# Nanobody design against a Butyrivibrio sporulation protein

The target is a sporulation protein from Butyrivibrio, possibly a single domain of it.

Target sequence: MKEFSPIITIHGNKELYIENFKKIYELRNELVKIMTDESIVNIKGNNLYVEYMNDSDIKIIGNLSEVKLSEV

Starting nanobody, numbered sequentially rather than by an antibody scheme: EVQLLESGGGLVQAGDSLRLSCAASGRTISDFNMGWFRQAPGKEREFVAAILAIGDIPYYADSVKGRFTISRDNAKNTVYLQMNSLKPEDTAIYYCAANRDIYAVRLSRPSAYDYWGQGTQVTVSS

Computed backbone of the complex, before any changes:
């Protein structure tokens, strides 16, 4: 059991920040898929890219059109 | 299985630049997350930089951010570490490593890596 829940922060429709993510499944300009302990975060849009990341945190910027949480 | 061979180490002066190469054989490096680590005498092995297979996203230890750049050249099956503004504190044996789980992201941990090179010595004199 992980001690830290994922935190998803969305700023307008331009920035999405995930704390405590686990894996990157997809990273395309139109589609990003990030696994957390609680869900897969499915991010659709255009011009999506990683502004920064480390072992546990990732920031996606671009034009966000949809954010969907699906089961792991 | 992949074999990794580092090169490009040597003796330089503080402020100099140096580029390390990690040539891979047996498998293509596009199948792996790749990392650089270093170990100074009497110290634990320390994370330097990693580059993800997915998206070619680099990230760095705080101590080298802004000075070092990791990159890969899939055509040459080689990973590079460009080291600028070298300091005596950068003196170490530098190791290349490969992680076969391309979805994994905790790449600052040596335990994440399945394959290791033999290392190349970098010595930075003041």
């Amino acid at each position: 059991m992980k001690e830290f829940s994922p935190i998803i922060t969305i700023h307008g429709n331009k920035e999405l920040y995930i704390e405590n993510f686990k894996k990157i499944y997809e990273l395309r300009n139109e589609l990003v898929k990030i696994m957390t302990d609680e869900s897969i975060v499915n991010i659709k849009g255009n011009n999506l890219y990683v502004e920064y990341m480390n072992d546990s945190d990732i920031k996606i910027i671009g034009n966000l059109s949809e954010v969907k949480l699906s089961e792991v | 299985e992949v074999q990794l061979l580092e090169s490009g180490g040597g003796l330089v002066q503080a402020g100099d630049s140096l580029r390390l190469s990690c040539a891979a054989s047996g498998r293509t490096i596009s199948d792996f997350n790749m990392g650089w680590f270093r170990q100074a005498p009497g110290k634990e092995r320390e994370f330097v930089a990693a580059i993800l297979a997915i998206g070619d996203i680099p990230y760095y230890a705080d101590s080298v951010k802004g000075r070092f750049t990791i990159s890969r050249d899939n055509a040459k099956n080689t990973v590079y570490l460009q080291m600028n503004s070298l300091k005596p504190e950068d003196t170490a044996i530098y190791y290349c490593a490969a992680n076969r789980d391309i979805y994994a992201v905790r790449l600052s941990r040596p335990s994440a890596y399945d394959y290791w090179g033999q290392g190349t010595q970098v010595t930075v004199s003041s």

All structures and changes in binding described here come from computation, not from measurement.

## CDR2 and the surface around the target's Met53

The first candidate changes two binder residues in CDR2, leucine 52 to phenylalanine and tyrosine 59 to phenylalanine. Predicted affinity is lower. In the starting design both rest against the target's Met53, and Tyr59 also meets the target's Asn54 and hydrogen-bonds to its Asp55. The candidate cannot be placed reliably on the target. Either the added bulk at 52 or the missing hydroxyl at 59 could be responsible, and the starting design remains the incumbent.

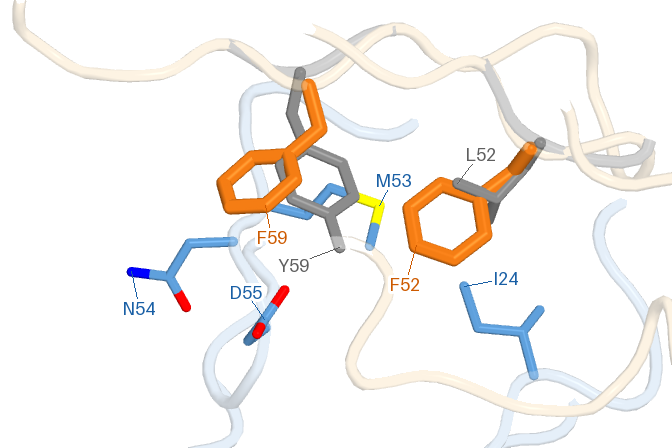
Leucine 52 and tyrosine 59 to phenylalanine, overlaid on the earlier design's pose near the target's Ile24, Met53, Asn54 and Asp55, with old side chains gray, new ones orange and target residues blue. These views use one predicted model apiece and draw its polar contacts as dashes; some don't hold up in repeat predictions, and the text doesn't count them.

Changing tyrosine 59 to aspartate, on its own, sends computed binding sharply down. No dependable binding mode emerges. Aspartate lacks the ring that covers the target's Met53 and Asn54, and it probably brings a negative charge toward Asp55, where tyrosine offers a hydrogen bond.

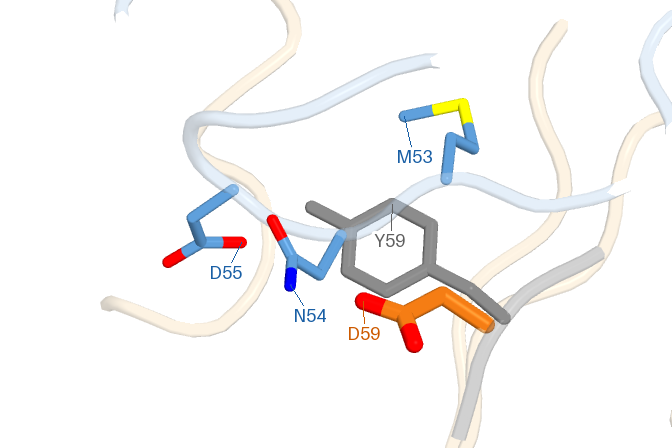
Tyrosine 59 to aspartate, with the target's Met53, Asn54 and Asp55.

Isoleucine 54 to tryptophan, also in CDR2, is expected to reduce affinity. The isoleucine sits against the target's Ile24 and Leu27, both nonpolar strand residues. With tryptophan the binder's placement becomes uncertain, which suggests that a broad, rigid ring fits this spot poorly despite being hydrophobic.

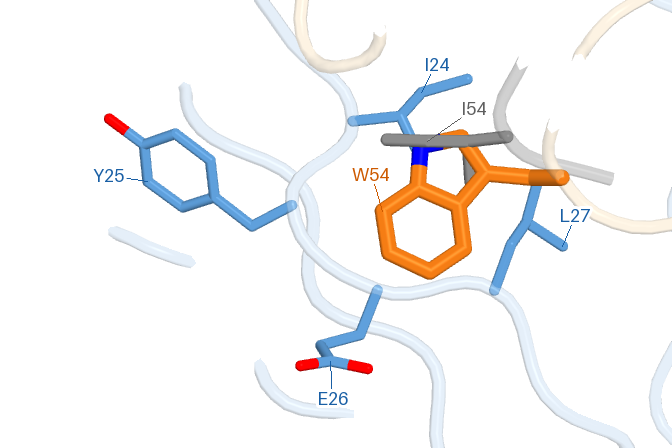
Isoleucine 54 to tryptophan, with the target's Ile24, Tyr25, Glu26 and Leu27.

With isoleucine 57 to valine in the same loop, the modelled interface improves. Isoleucine touches the target's Leu27, Val50 and Met53; valine keeps Val50 and Met53 but gives up Leu27. Meanwhile the binder's Ile54 gains contact with the target's Glu26. Removing a methyl group may let CDR2 settle more comfortably while staying nonpolar. This candidate becomes the incumbent.

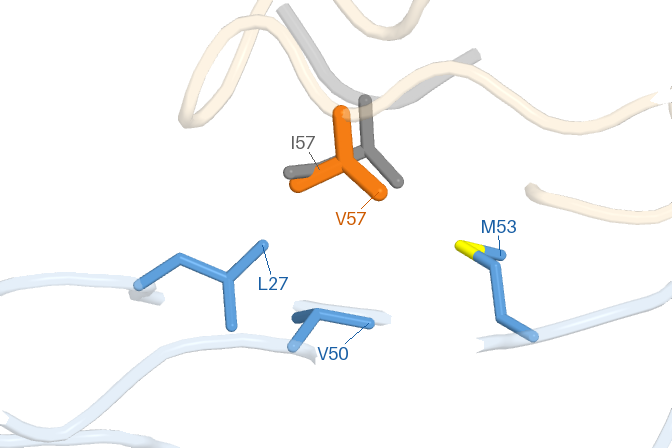
Isoleucine 57 to valine, with the target's Leu27, Val50 and Met53.

The next candidate pairs valine 57 to phenylalanine with valine 105 to glycine in CDR3. It is predicted to destabilize the complex severely. In the incumbent, Val57 lies on the target's Val50 and Met53, and Val105 on its Phe21, Ile24 and Met53. The model finds no convincing arrangement afterwards. Crowding at 57 and a cavity at 105 are both plausible, but their effects cannot be separated.

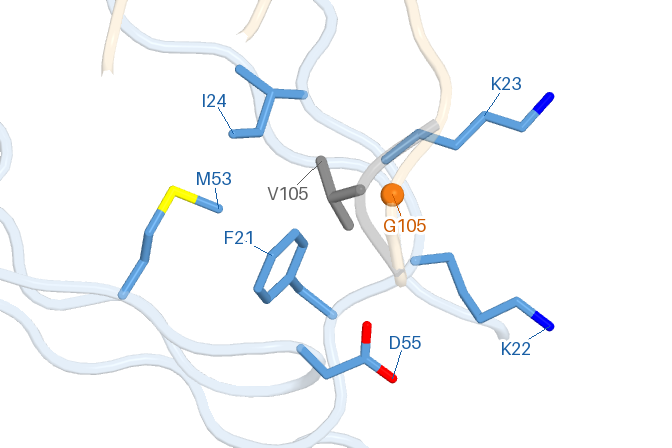
Valine 105 to glycine, with the target's Phe21, Lys22, Lys23, Ile24, Met53 and Asp55.

Leucine 52 to glutamine and glycine 55 to asparagine, both in CDR2, together give a much lower predicted affinity. The leucine covers the target's Met53, while the glycine only grazes its Leu27. The new contacts are unknown because the docking is unreliable. Polar amides may suit these nonpolar neighbours badly, or the loop may need glycine's backbone freedom.

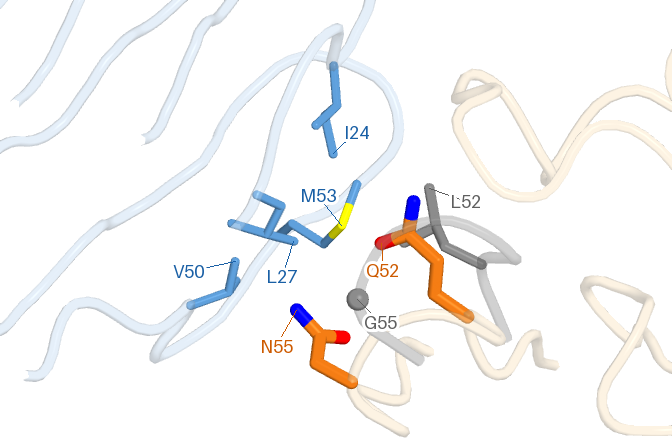
Leucine 52 to glutamine and glycine 55 to asparagine, with the target's Ile24, Leu27, Val50 and Met53.

## CDR1

Isoleucine 29 to valine, in CDR1, is expected to enhance affinity. Neither side chain makes a consistent contact with the target, so the contacts do not explain the gain. An indirect effect on how the loops sit is possible. Val29 joins Val57 in the incumbent.

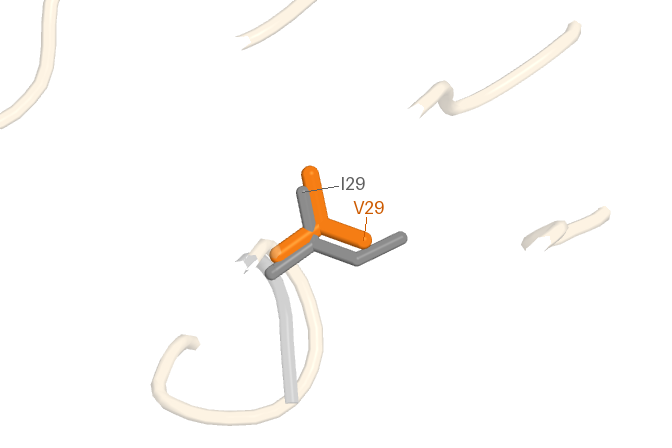
Isoleucine 29 to valine, with no target residue near enough to be drawn.

## The target's strand around Ile24

When isoleucine 54 to threonine in CDR2 is combined with tyrosine 103 to valine in CDR3, the modelled interface deteriorates badly. The incumbent's Ile54 contacts the target's Ile24, Glu26 and Leu27. Its Tyr103 lies against the target's Lys23 and Tyr25 and forms a backbone-to-backbone hydrogen bond with Ile24. The candidate has no well-defined position on the target. Both substitutions shrink side chains along the same strand, and neither can be blamed individually.

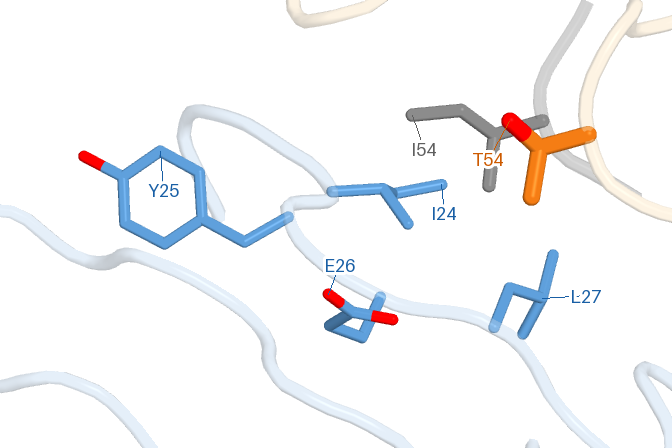
Isoleucine 54 to threonine, with the target's Ile24, Tyr25, Glu26 and Leu27.

Valine 105 to leucine in CDR3 causes a large drop in computed binding. Leucine retains valine's contacts with the target's Phe21 and Ile24 and adds Lys23, but the backbone hydrogen bond between the binder's Tyr103 and the target's Ile24 disappears. The longer side chain probably nudges CDR3 away from the strand. An extra side-chain contact appears to be poor compensation for that bond.

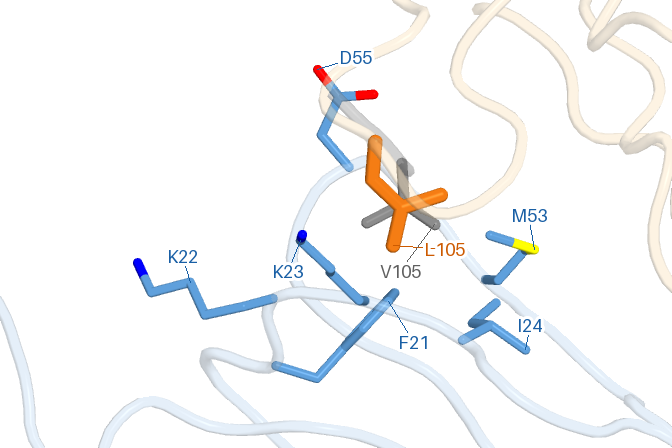
Valine 105 to leucine, with the target's Phe21, Lys22, Lys23, Ile24, Met53 and Asp55.

## The target's segment from Met53 to Asp55

Leucine 52 to glutamine, now made alone, lowers predicted affinity. Glutamine leaves the target's Met53 and leans on its Ile24 instead, so the methionine loses a well-matched nonpolar partner. The loss is smaller than when glycine 55 to asparagine accompanies it, hinting that the asparagine adds a cost, although the incumbents differ.

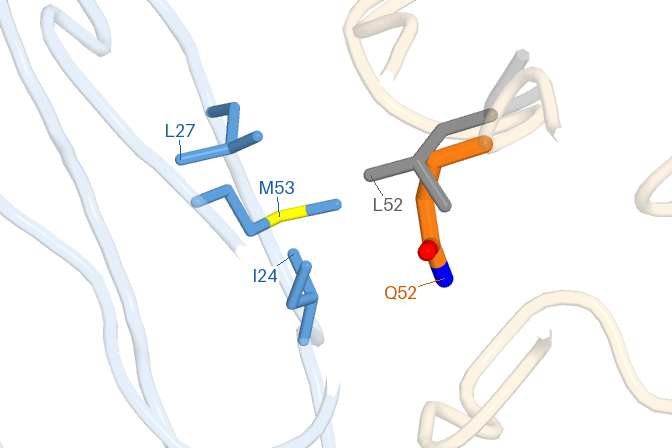
Leucine 52 to glutamine, with the target's Ile24, Leu27 and Met53.

Tyrosine 59 to asparagine is predicted to destabilize the complex greatly. Asparagine only brushes the target's Met53, Asn54 and Asp55, and tyrosine's hydrogen bond to Asp55 is gone. Because a neutral residue fares poorly here too, charge is unlikely to be the whole explanation for aspartate. The position seems to need tyrosine's reach and flat surface.

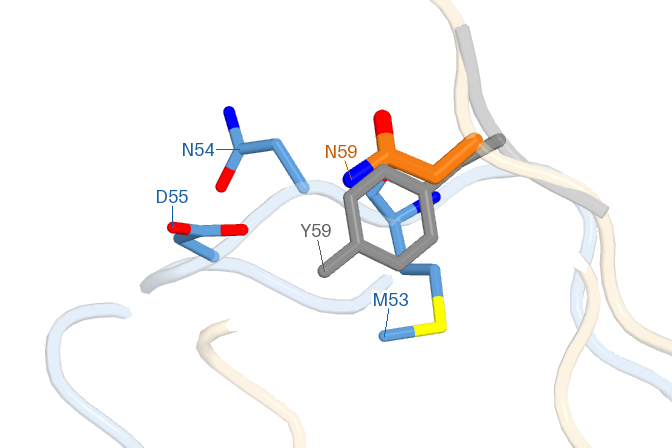
Tyrosine 59 to asparagine, with the target's Met53, Asn54 and Asp55.

Tyrosine 59 to leucine, together with arginine 106 to glutamate in CDR3, is expected to reduce affinity substantially. The binder's placement is unresolved. Leucine cannot reproduce tyrosine's hydrogen bond to the target's Asp55, and glutamate may repel that same aspartate, which the incumbent's arginine contacts only lightly. Either could account for the result.

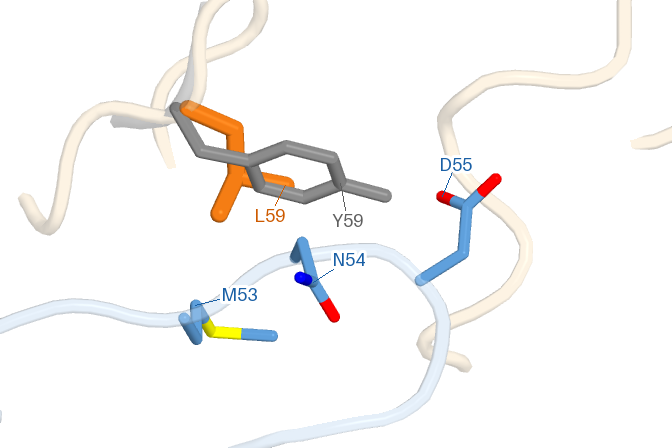
Tyrosine 59 to leucine, with the target's Met53, Asn54 and Asp55.

For leucine 52 to phenylalanine by itself, predicted affinity is far lower. Leucine's fit against the target's Met53 gives way to a complex that cannot be modelled with confidence. The ring is therefore unfavorable even with the binder's Tyr59 intact. Taken with the glutamine result, this suggests that position 52 needs both nonpolar character and a leucine-like shape.

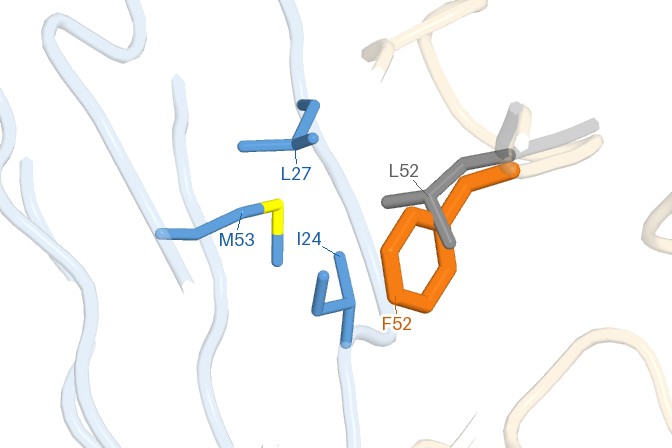
Leucine 52 to phenylalanine, with the target's Ile24, Leu27 and Met53.

## CDR3 and the edges of the site

With asparagine 99 to alanine and alanine 104 to serine, both in CDR3, computed binding goes up. Position 99 has no stable target contact before or after. Position 104 also starts without one, and as serine it just reaches the target's Lys22 and Lys23. A small polar group may suit these lysines, or Ala99 may help shape the loop, but such light contact explains little and neither substitution is tested alone. Both pass into the incumbent.

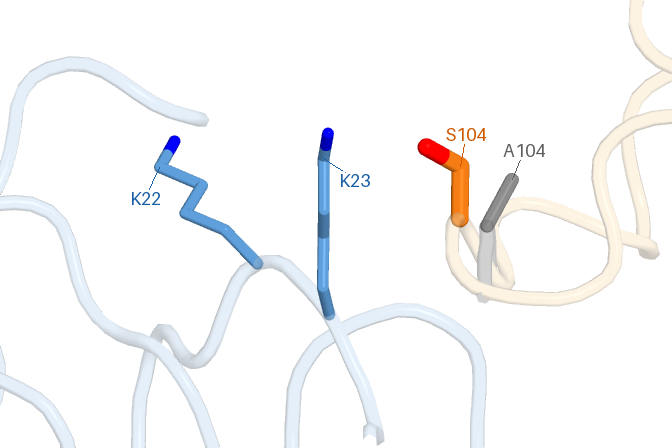
Alanine 104 to serine, with the target's Lys22 and Lys23.

Leucine 107 to isoleucine in CDR3 makes the modelled interface deteriorate sharply. Leu107 hydrogen-bonds through its backbone to the target's Asp55, whereas isoleucine keeps only a glancing contact. The two are isomers, but isoleucine branches closer to the main chain, which may disturb the backbone geometry that the bond requires.

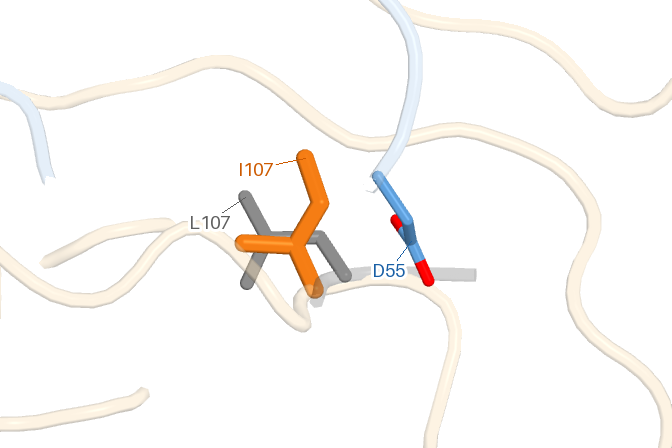
Leucine 107 to isoleucine, with the target's Asp55.

Glycine 55 to serine in CDR2, combined with tyrosine 103 to glutamate in CDR3, is expected to reduce affinity. Serine makes fuller contact with the target's Leu27 than glycine does. Glutamate preserves tyrosine's contacts with the target's Lys23 and Tyr25 and the backbone bond to Ile24. However, the binder's Ile54 loses the target's Ile24. A shift in CDR2 or the missing aromatic surface at 103 could be the cause, and the incumbent stands.

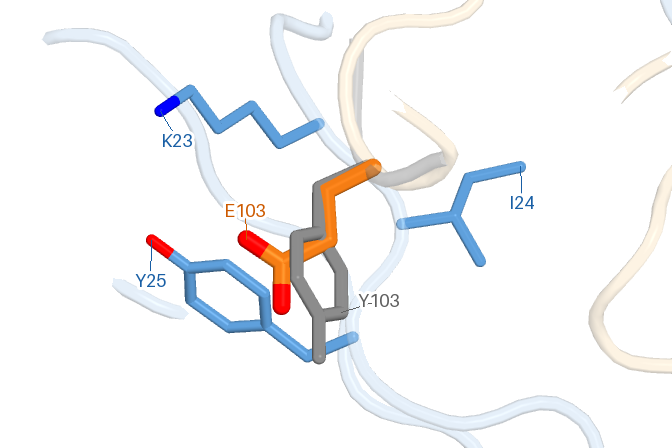
Tyrosine 103 to glutamate, with the target's Lys23, Ile24 and Tyr25.

## The assembled complex

The best design carries isoleucine 29 to valine, isoleucine 57 to valine, asparagine 99 to alanine and alanine 104 to serine. Its predicted affinity is much higher than that of the starting nanobody, though confidence in the modelled interface is only moderate. In this model the binder's Ile54 spans the target's Ile24 through Leu27, and Val57 reaches Leu27 as well as Val50 and Met53.

Final sequence: EVQLLESGGGLVQAGDSLRLSCAASGRTVSDFNMGWFRQAPGKEREFVAAILAIGDVPYYADSVKGRFTISRDNAKNTVYLQMNSLKPEDTAIYYCAAARDIYSVRLSRPSAYDYWGQGTQVTVSS

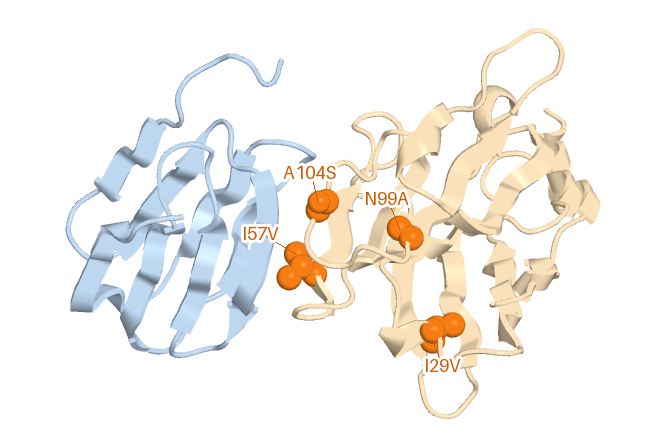
The whole final complex, with the target pale blue, the binder pale orange and side chains that differ from the start as orange spheres.

## What the target wants from a binder

The predictions favor compact aliphatic side chains over the target's nonpolar surface of Phe21, Ile24, Leu27, Val50 and Met53. In the binder, that means leucine at 52, isoleucine at 54, and valine at 57 and 105. Larger residues fare worse when tested alone at 52, 54 and 105, as does polar glutamine at 52.

They also favor preserving the hydrogen bonds on either side of that surface. The target's Asp55 is held by the binder's Tyr59, the Leu107 backbone, and both the backbone and side chain of Ser108, which is never varied. The target's Ile24 pairs with the backbone of the binder's Tyr103. Tyrosine at 103 and glycine at 55 are reasonable to keep, although the evidence comes only from paired substitutions. The binder's Arg106 sits near the like-charged Lys22 of the target, but the only candidate that reverses its charge also removes Tyr59, so its preference remains open.

The modelled gains come from small changes: a trimmed side chain at 57 and substitutions at or beyond the rim. The predictions argue against added bulk in the nonpolar centre, short polar residues at 59, and even conservative CDR3 substitutions that cost a backbone hydrogen bond.